Swapping residues in a nanobody against an Amphi-Trp domain protein

The target was an Amphi-Trp domain-containing protein from Chloroflexota.

Target sequence: MSQNKEPQHKYFNLKSQDLKTQLQNLENYISIASKEKIEIWIDSDQETFLAIAPLKAVTAKLKCSILEVEKGIWRIKLSSY

Starting nanobody, numbered sequentially along the chain: EVQLVESGGGLVQPGGSLRLSCAASGRTSSISVVGWFRQAPGKGRELVASIEWRGDTTYYPDSVEGRFTISRDNAKRMVYLQMNSLRAEDTAVYYCAALVLGPDGDFELYWGQGTQVTVSS

Nothing was measured in a lab, so every structure and outcome here is a computational prediction.

The first trial swapped the binder's serine 50, in CDR2, to isoleucine, and the predicted effect on binding was a loss. Ser50 had only grazed the target's Pro54 and Leu55. Ile50 rested against target Ala51 and Pro54, and the binder's Glu52 settled against Leu55. Despite that added contact, a bulkier side chain may have been hard to fit so close to the target's helix. The binder kept Ser50.

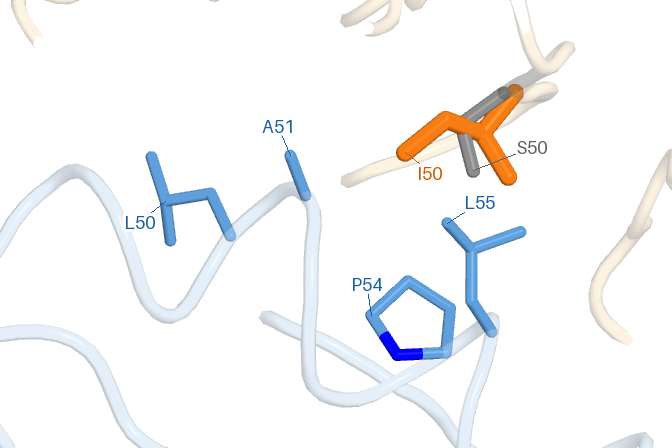
Serine 50 to isoleucine, with the old side chain in gray, the new one in orange and the target's Leu50, Ala51, Pro54 and Leu55 in blue. Dashes in these pictures mark polar contacts in a single prediction; the text follows the consensus of the predictions, so the two can differ.

The second trial changed leucine 109, in the binder's CDR3, to lysine. By the model's reckoning, this variant was a stronger binder than the starting design. Both side chains lay against the target's Glu47. Lysine offers a long hydrocarbon stem and a positive tip, either of which could suit a glutamate neighbor, but no salt bridge appeared, so charge cannot be given the credit outright. The Lys109 variant became the best design so far.

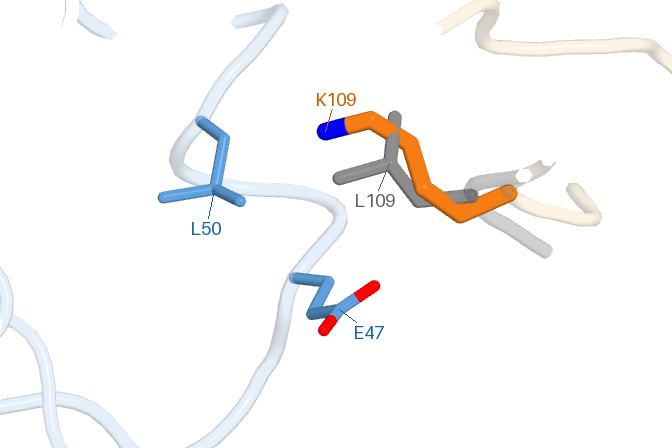
Leucine 109 to lysine, beside the target's Glu47 and Leu50.

Next came threonine 58 to aspartate in CDR2, and the model suggested that this left affinity far lower than in the best design so far. Either residue only brushed the target's Val58, so the contacts did not explain the drop. The new negative charge may have been unwelcome, or aspartate, which favors extended strands less than threonine does, may have unsettled the binder's backbone. Thr58 stayed.

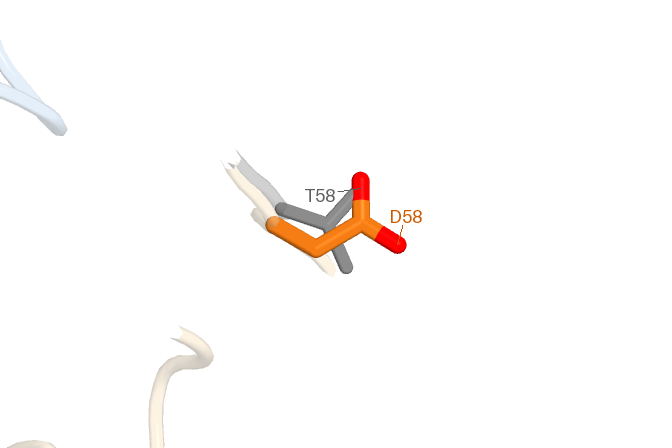
Threonine 58 to aspartate, with no target residue close enough to be drawn.

In the fourth trial, the binder's lysine 109 to alanine swap sharply decreased predicted affinity. Lys109 had lain against the target's Glu47, but with alanine the binder could not be placed reliably, leaving no new contacts to compare. A lone methyl group probably lacked the reach to cover this part of the target. The swap was dropped.

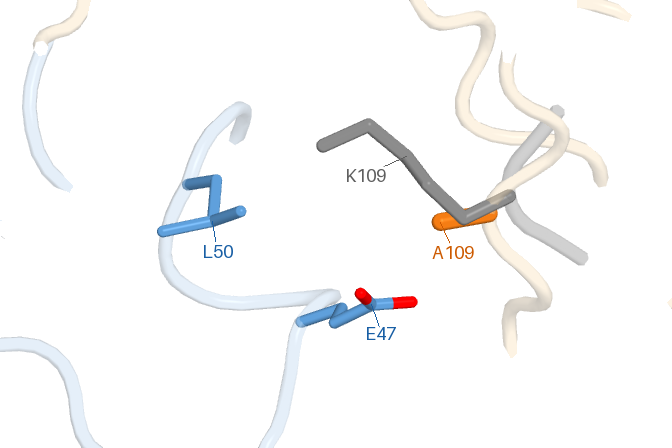
Lysine 109 to alanine, with the target's Glu47 and Leu50.

With leucine 99 to glycine, also in CDR3, modelled binding was severely impaired. Leu99 had sat against the target's Ala51, whereas Gly99 made no consistent contact. The binder's Phe107 picked up target Ile52, but that evidently did not compensate. Removing the side chain likely left a gap in the nonpolar interface and may also have loosened the loop, so Leu99 was retained.

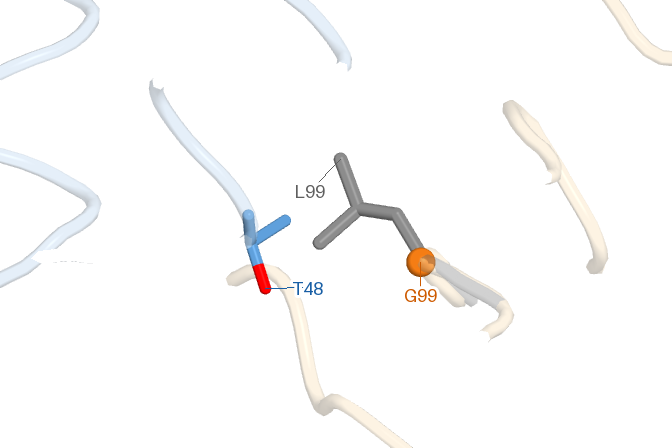
Leucine 99 to glycine near the target's Thr48, with the old binder laid onto the new pose.

The sixth trial took the binder's lysine 109 to glutamate, and the predicted result was a large loss. In place of lysine's contact with the target's Glu47, there was no dependable binding arrangement at all. Repulsion between two neighboring carboxylates is a reasonable guess, although alanine had already shown that this position could fare badly without a negative charge. Lys109 remained.

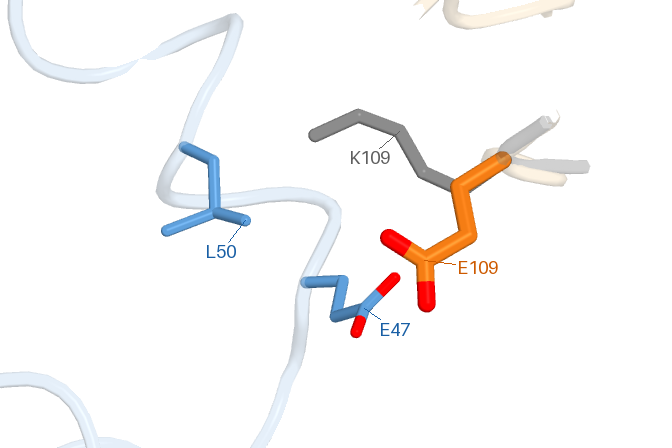
Lysine 109 to glutamate near the target's Glu47 and Leu50, with the variant laid onto the earlier design's pose.

Swapping the binder's leucine 99 to valine gave what the model judged a weaker binder than the best design so far. Val99 touched target Thr48 and Ile52 instead of Ala51, and the whole binder shifted. Its Arg45 gained a salt bridge to target Glu47, while its Ser50 hydrogen-bonded to the backbone of Ala51 and met Leu55.

In exchange, the binder's framework gave up the contact of Phe37 with target Trp74, and Arg45 lost both its packing and its backbone hydrogen bond with target Glu68. The shorter side chain seemed to have drawn the binder into a less favorable position, and the swap was not kept.

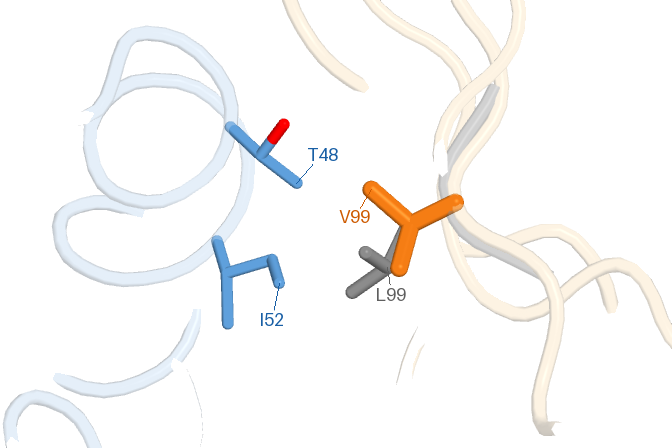
Leucine 99 to valine beside the target's Thr48 and Ile52, with the old binder laid onto the new pose.

The eighth trial swapped tyrosine 59 to histidine in CDR2, and the model put affinity higher than before. Both rings nestled against the target's Pro54, Val58 and Cys64, and both hydrogen-bonded to the Cys64 backbone. The smaller ring may have fitted more comfortably between helix and strand, but the unchanged contacts offered no clear explanation. His59 joined Lys109 in the best design so far.

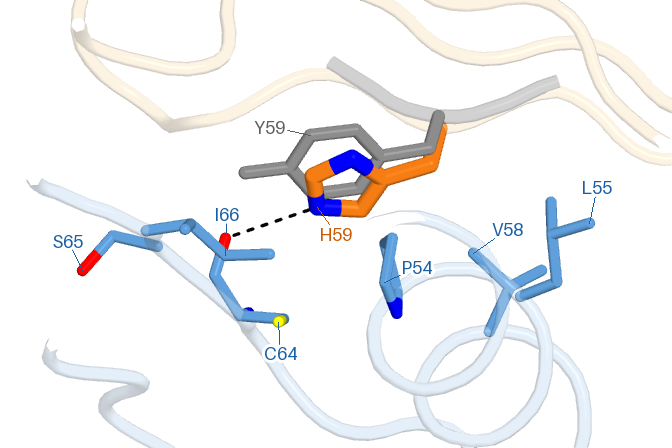
Tyrosine 59 to histidine, among the target's Pro54, Leu55, Val58, Cys64, Ser65 and Ile66.

The binder's leucine 99 to phenylalanine swap decreased its computed affinity. Phe99 touched target Thr48 and Ala51, as leucine did in the best design so far, but the binder moved. Its Val33 reached target Ile52, its Phe37 met Glu47, and its Arg45 formed a salt bridge with Glu47. Meanwhile Phe37 left target Leu50 and Trp74, and Arg45 lost its backbone hydrogen bond to Glu68.

Valine had cost some of the same framework contacts, which suggested that leucine was the size of spacer that let CDR3 and the framework engage together. Leu99 stayed.

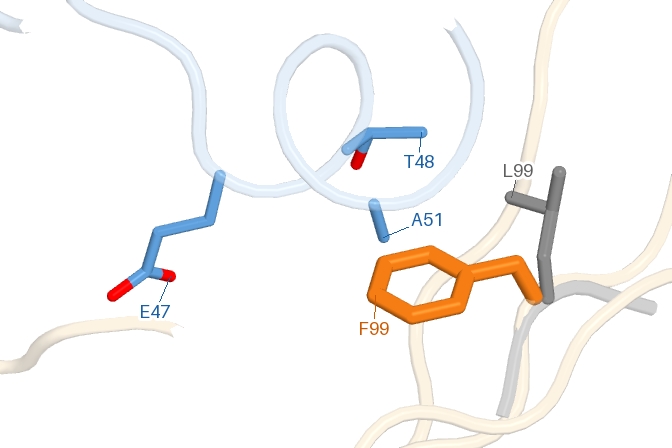
Leucine 99 to phenylalanine near the target's Glu47, Thr48 and Ala51, with the old binder laid onto the new pose.

In the tenth trial, phenylalanine 107 to leucine in CDR3, predicted binding was preserved. Leu107 leaned on the target's Thr48 just as Phe107 had, so this contact apparently did not require an aromatic ring. With no clear gain, the best design so far kept Phe107.

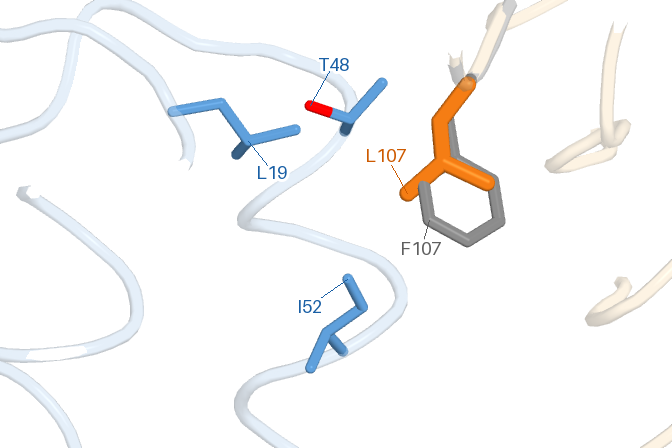
Phenylalanine 107 to leucine, with the target's Leu19, Thr48 and Ile52.

For valine 33 to leucine, in CDR1, the prediction was a large loss of binding. Both residues sat against the target's Ala51 and Leu55, so the contacts alone did not account for it. Leucine is one carbon longer and branches farther from the backbone, which may have been too much for a snug spot against the helix. Val33 was kept.

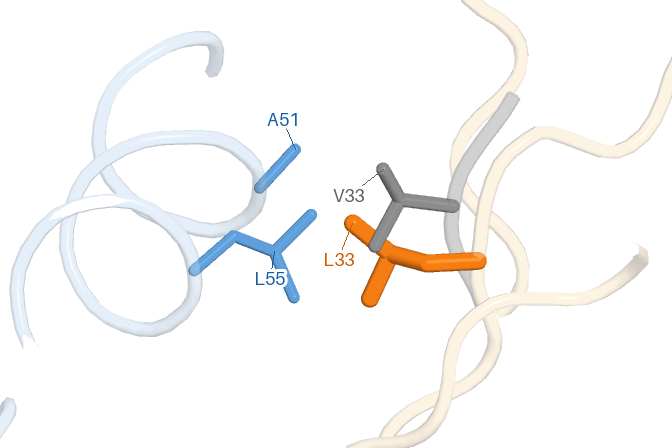
Valine 33 to leucine, facing the target's Ala51 and Leu55.

The twelfth trial changed the binder's threonine 58 to valine, and the variant was modelled as about as good a binder as the best design so far. The faint contact with the target's Val58 was unchanged. Valine shares threonine's branched shape but lacks its hydroxyl group. Together with the aspartate result, this suggested that a neutral, strand-friendly residue mattered more here than hydrogen bonding. Thr58 stayed in place.

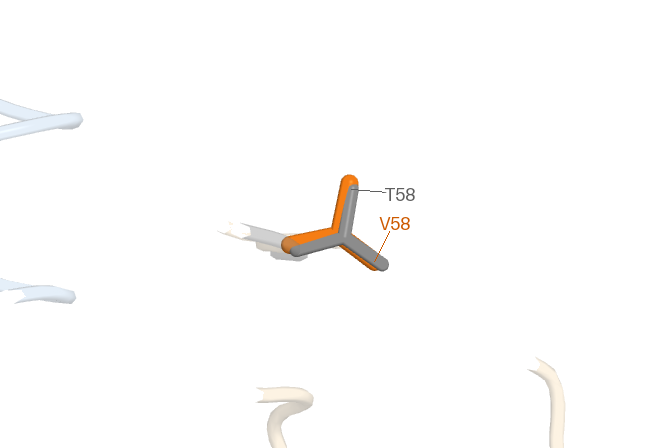
Threonine 58 to valine, with no target residue near enough to appear.

The model suggested that swapping the binder's serine 50 to leucine left affinity lower than before. Where serine had skimmed target Pro54 and Leu55, the leucine pressed against Leu55, as did the binder's Glu52. Farther away, the binder's Trp111 lost its hydrogen bond to target Glu47. Isoleucine and leucine had now both added local contact without benefit, pointing to limited room at this position. Ser50 was retained.

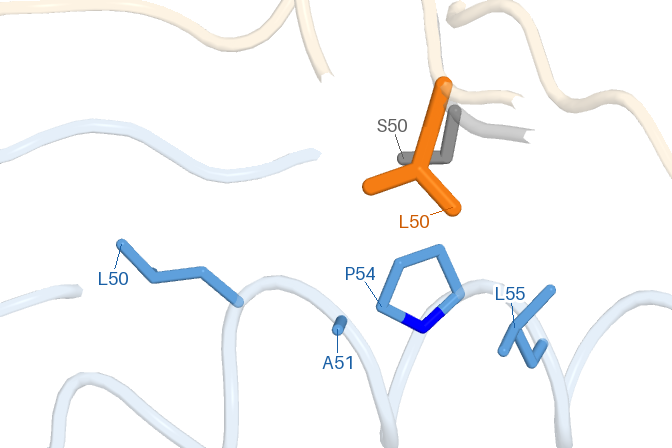
Serine 50 to leucine, beside the target's Leu50, Ala51, Pro54 and Leu55.

In the fourteenth trial, the binder's lysine 109 to threonine swap greatly decreased expected affinity. Lysine had rested on the target's Glu47, while the threonine variant yielded no trustworthy placement. Threonine is short and uncharged, like alanine, which supported the idea that this position needed reach. The swap was discarded.

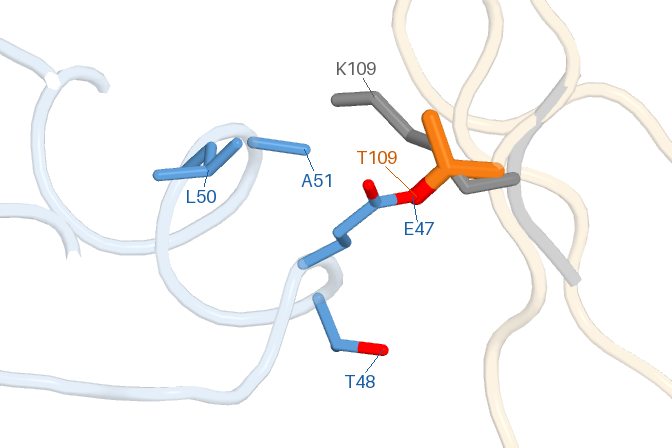
Lysine 109 to threonine near the target's Glu47, Thr48, Leu50 and Ala51, with the variant laid onto the earlier design's pose.

Under glutamate 52 to glycine, in the binder's CDR2, predicted binding was badly impaired. Glu52 had made only glancing contact with the target's Leu55, yet without it the model could not settle on how the two proteins met. So light a contact did not explain the result, though glycine may have made the loop too flexible. Glu52 stayed.

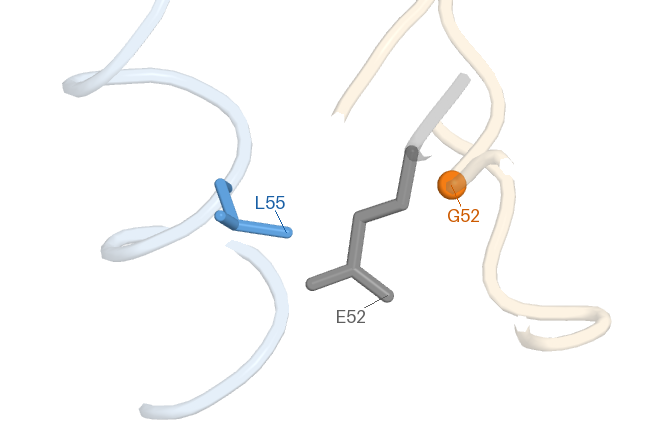
Glutamate 52 to glycine, next to the target's Leu55.

The sixteenth trial swapped the binder's lysine 109 to phenylalanine, and the computed effect on binding was a gain. Phe109 kept the contact with the target's Glu47 and added one with its Leu50, so a positive charge was evidently not required. The likeliest reading of all the variants here was that the position rewarded a long side chain with plenty of nonpolar surface and no negative charge. Phe109 was carried forward with His59.

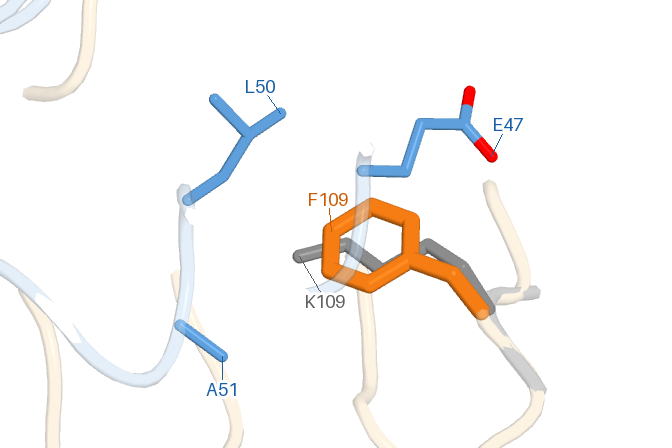
Lysine 109 to phenylalanine, with the target's Glu47, Leu50 and Ala51.

Changing threonine 57 to glycine in CDR2 gave, by the model's estimate, a binder roughly equal to the best design so far. Thr57 had rested against the target's Leu55 and Val58. Gly57 only brushed Leu55, but the binder's Glu52 came into closer contact with that residue and may have made up the difference. Thr57 was kept.

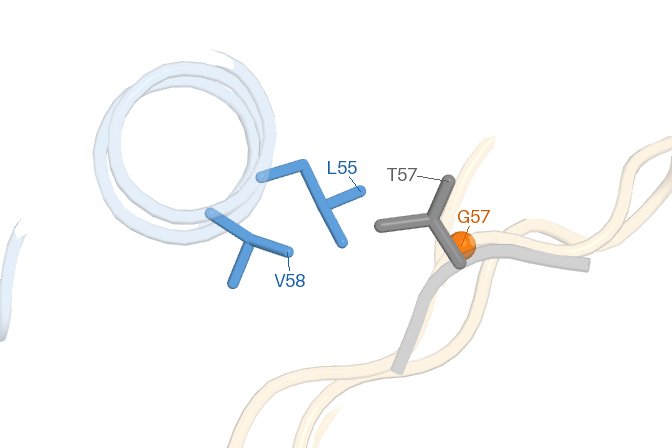
Threonine 57 to glycine, beside the target's Leu55 and Val58.

The best design overall differed from the start by tyrosine 59 to histidine and leucine 109 to phenylalanine, the latter reached by way of lysine. It was predicted to bind far better than the starting nanobody, with a confidently modelled interface.

Final sequence: EVQLVESGGGLVQPGGSLRLSCAASGRTSSISVVGWFRQAPGKGRELVASIEWRGDTTHYPDSVEGRFTISRDNAKRMVYLQMNSLRAEDTAVYYCAALVLGPDGDFEFYWGQGTQVTVSS

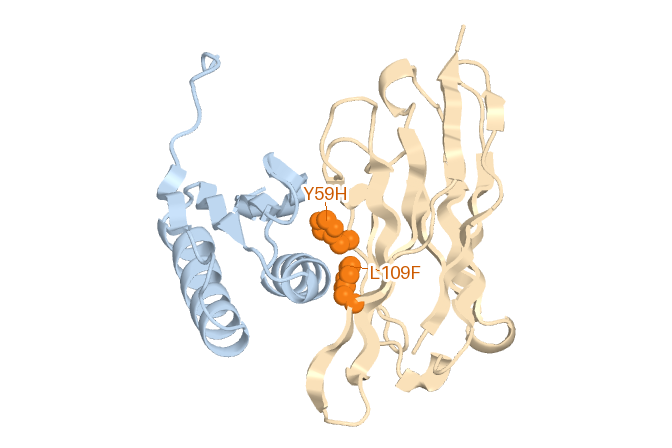
The whole final complex, with the target in pale blue, the binder in pale orange and the side chains that differ from the start as orange spheres.

For this target, the predictions favor a closely fitted, mostly nonpolar cover over the helical stretch from Glu47 to Val58. On the binder, that means a large side chain at 109, with phenylalanine best among those tried, spanning target Glu47 and Leu50. It also means leucine at 99 against Thr48, Ala51 and Ile52, and a compact valine at 33 against Ala51 and Leu55. At binder position 59, they favor histidine, which fits against target Pro54 and Val58 while hydrogen-bonding to the Cys64 backbone.

The binder's framework holds the target's strands, although none of its residues was swapped to test its contribution. Binder Arg45 and Leu47 form backbone hydrogen bonds with target Glu68 and Ile66, binder Arg45 and Asp62 form salt bridges with target Glu68 and Lys63, and binder Phe37 and Trp111 lie against target Trp74. Both swaps that shifted the binder and cost some of these contacts lowered predicted affinity.

In the binder, the predictions tolerate glycine at 57, valine at 58 and leucine at 107. They disfavor short or acidic residues at 109, a smaller or larger replacement for Leu99, extra bulk at 33 or 50, aspartate at 58 and glycine at 52. The last two show that a residue with almost no target contact is not necessarily free to change.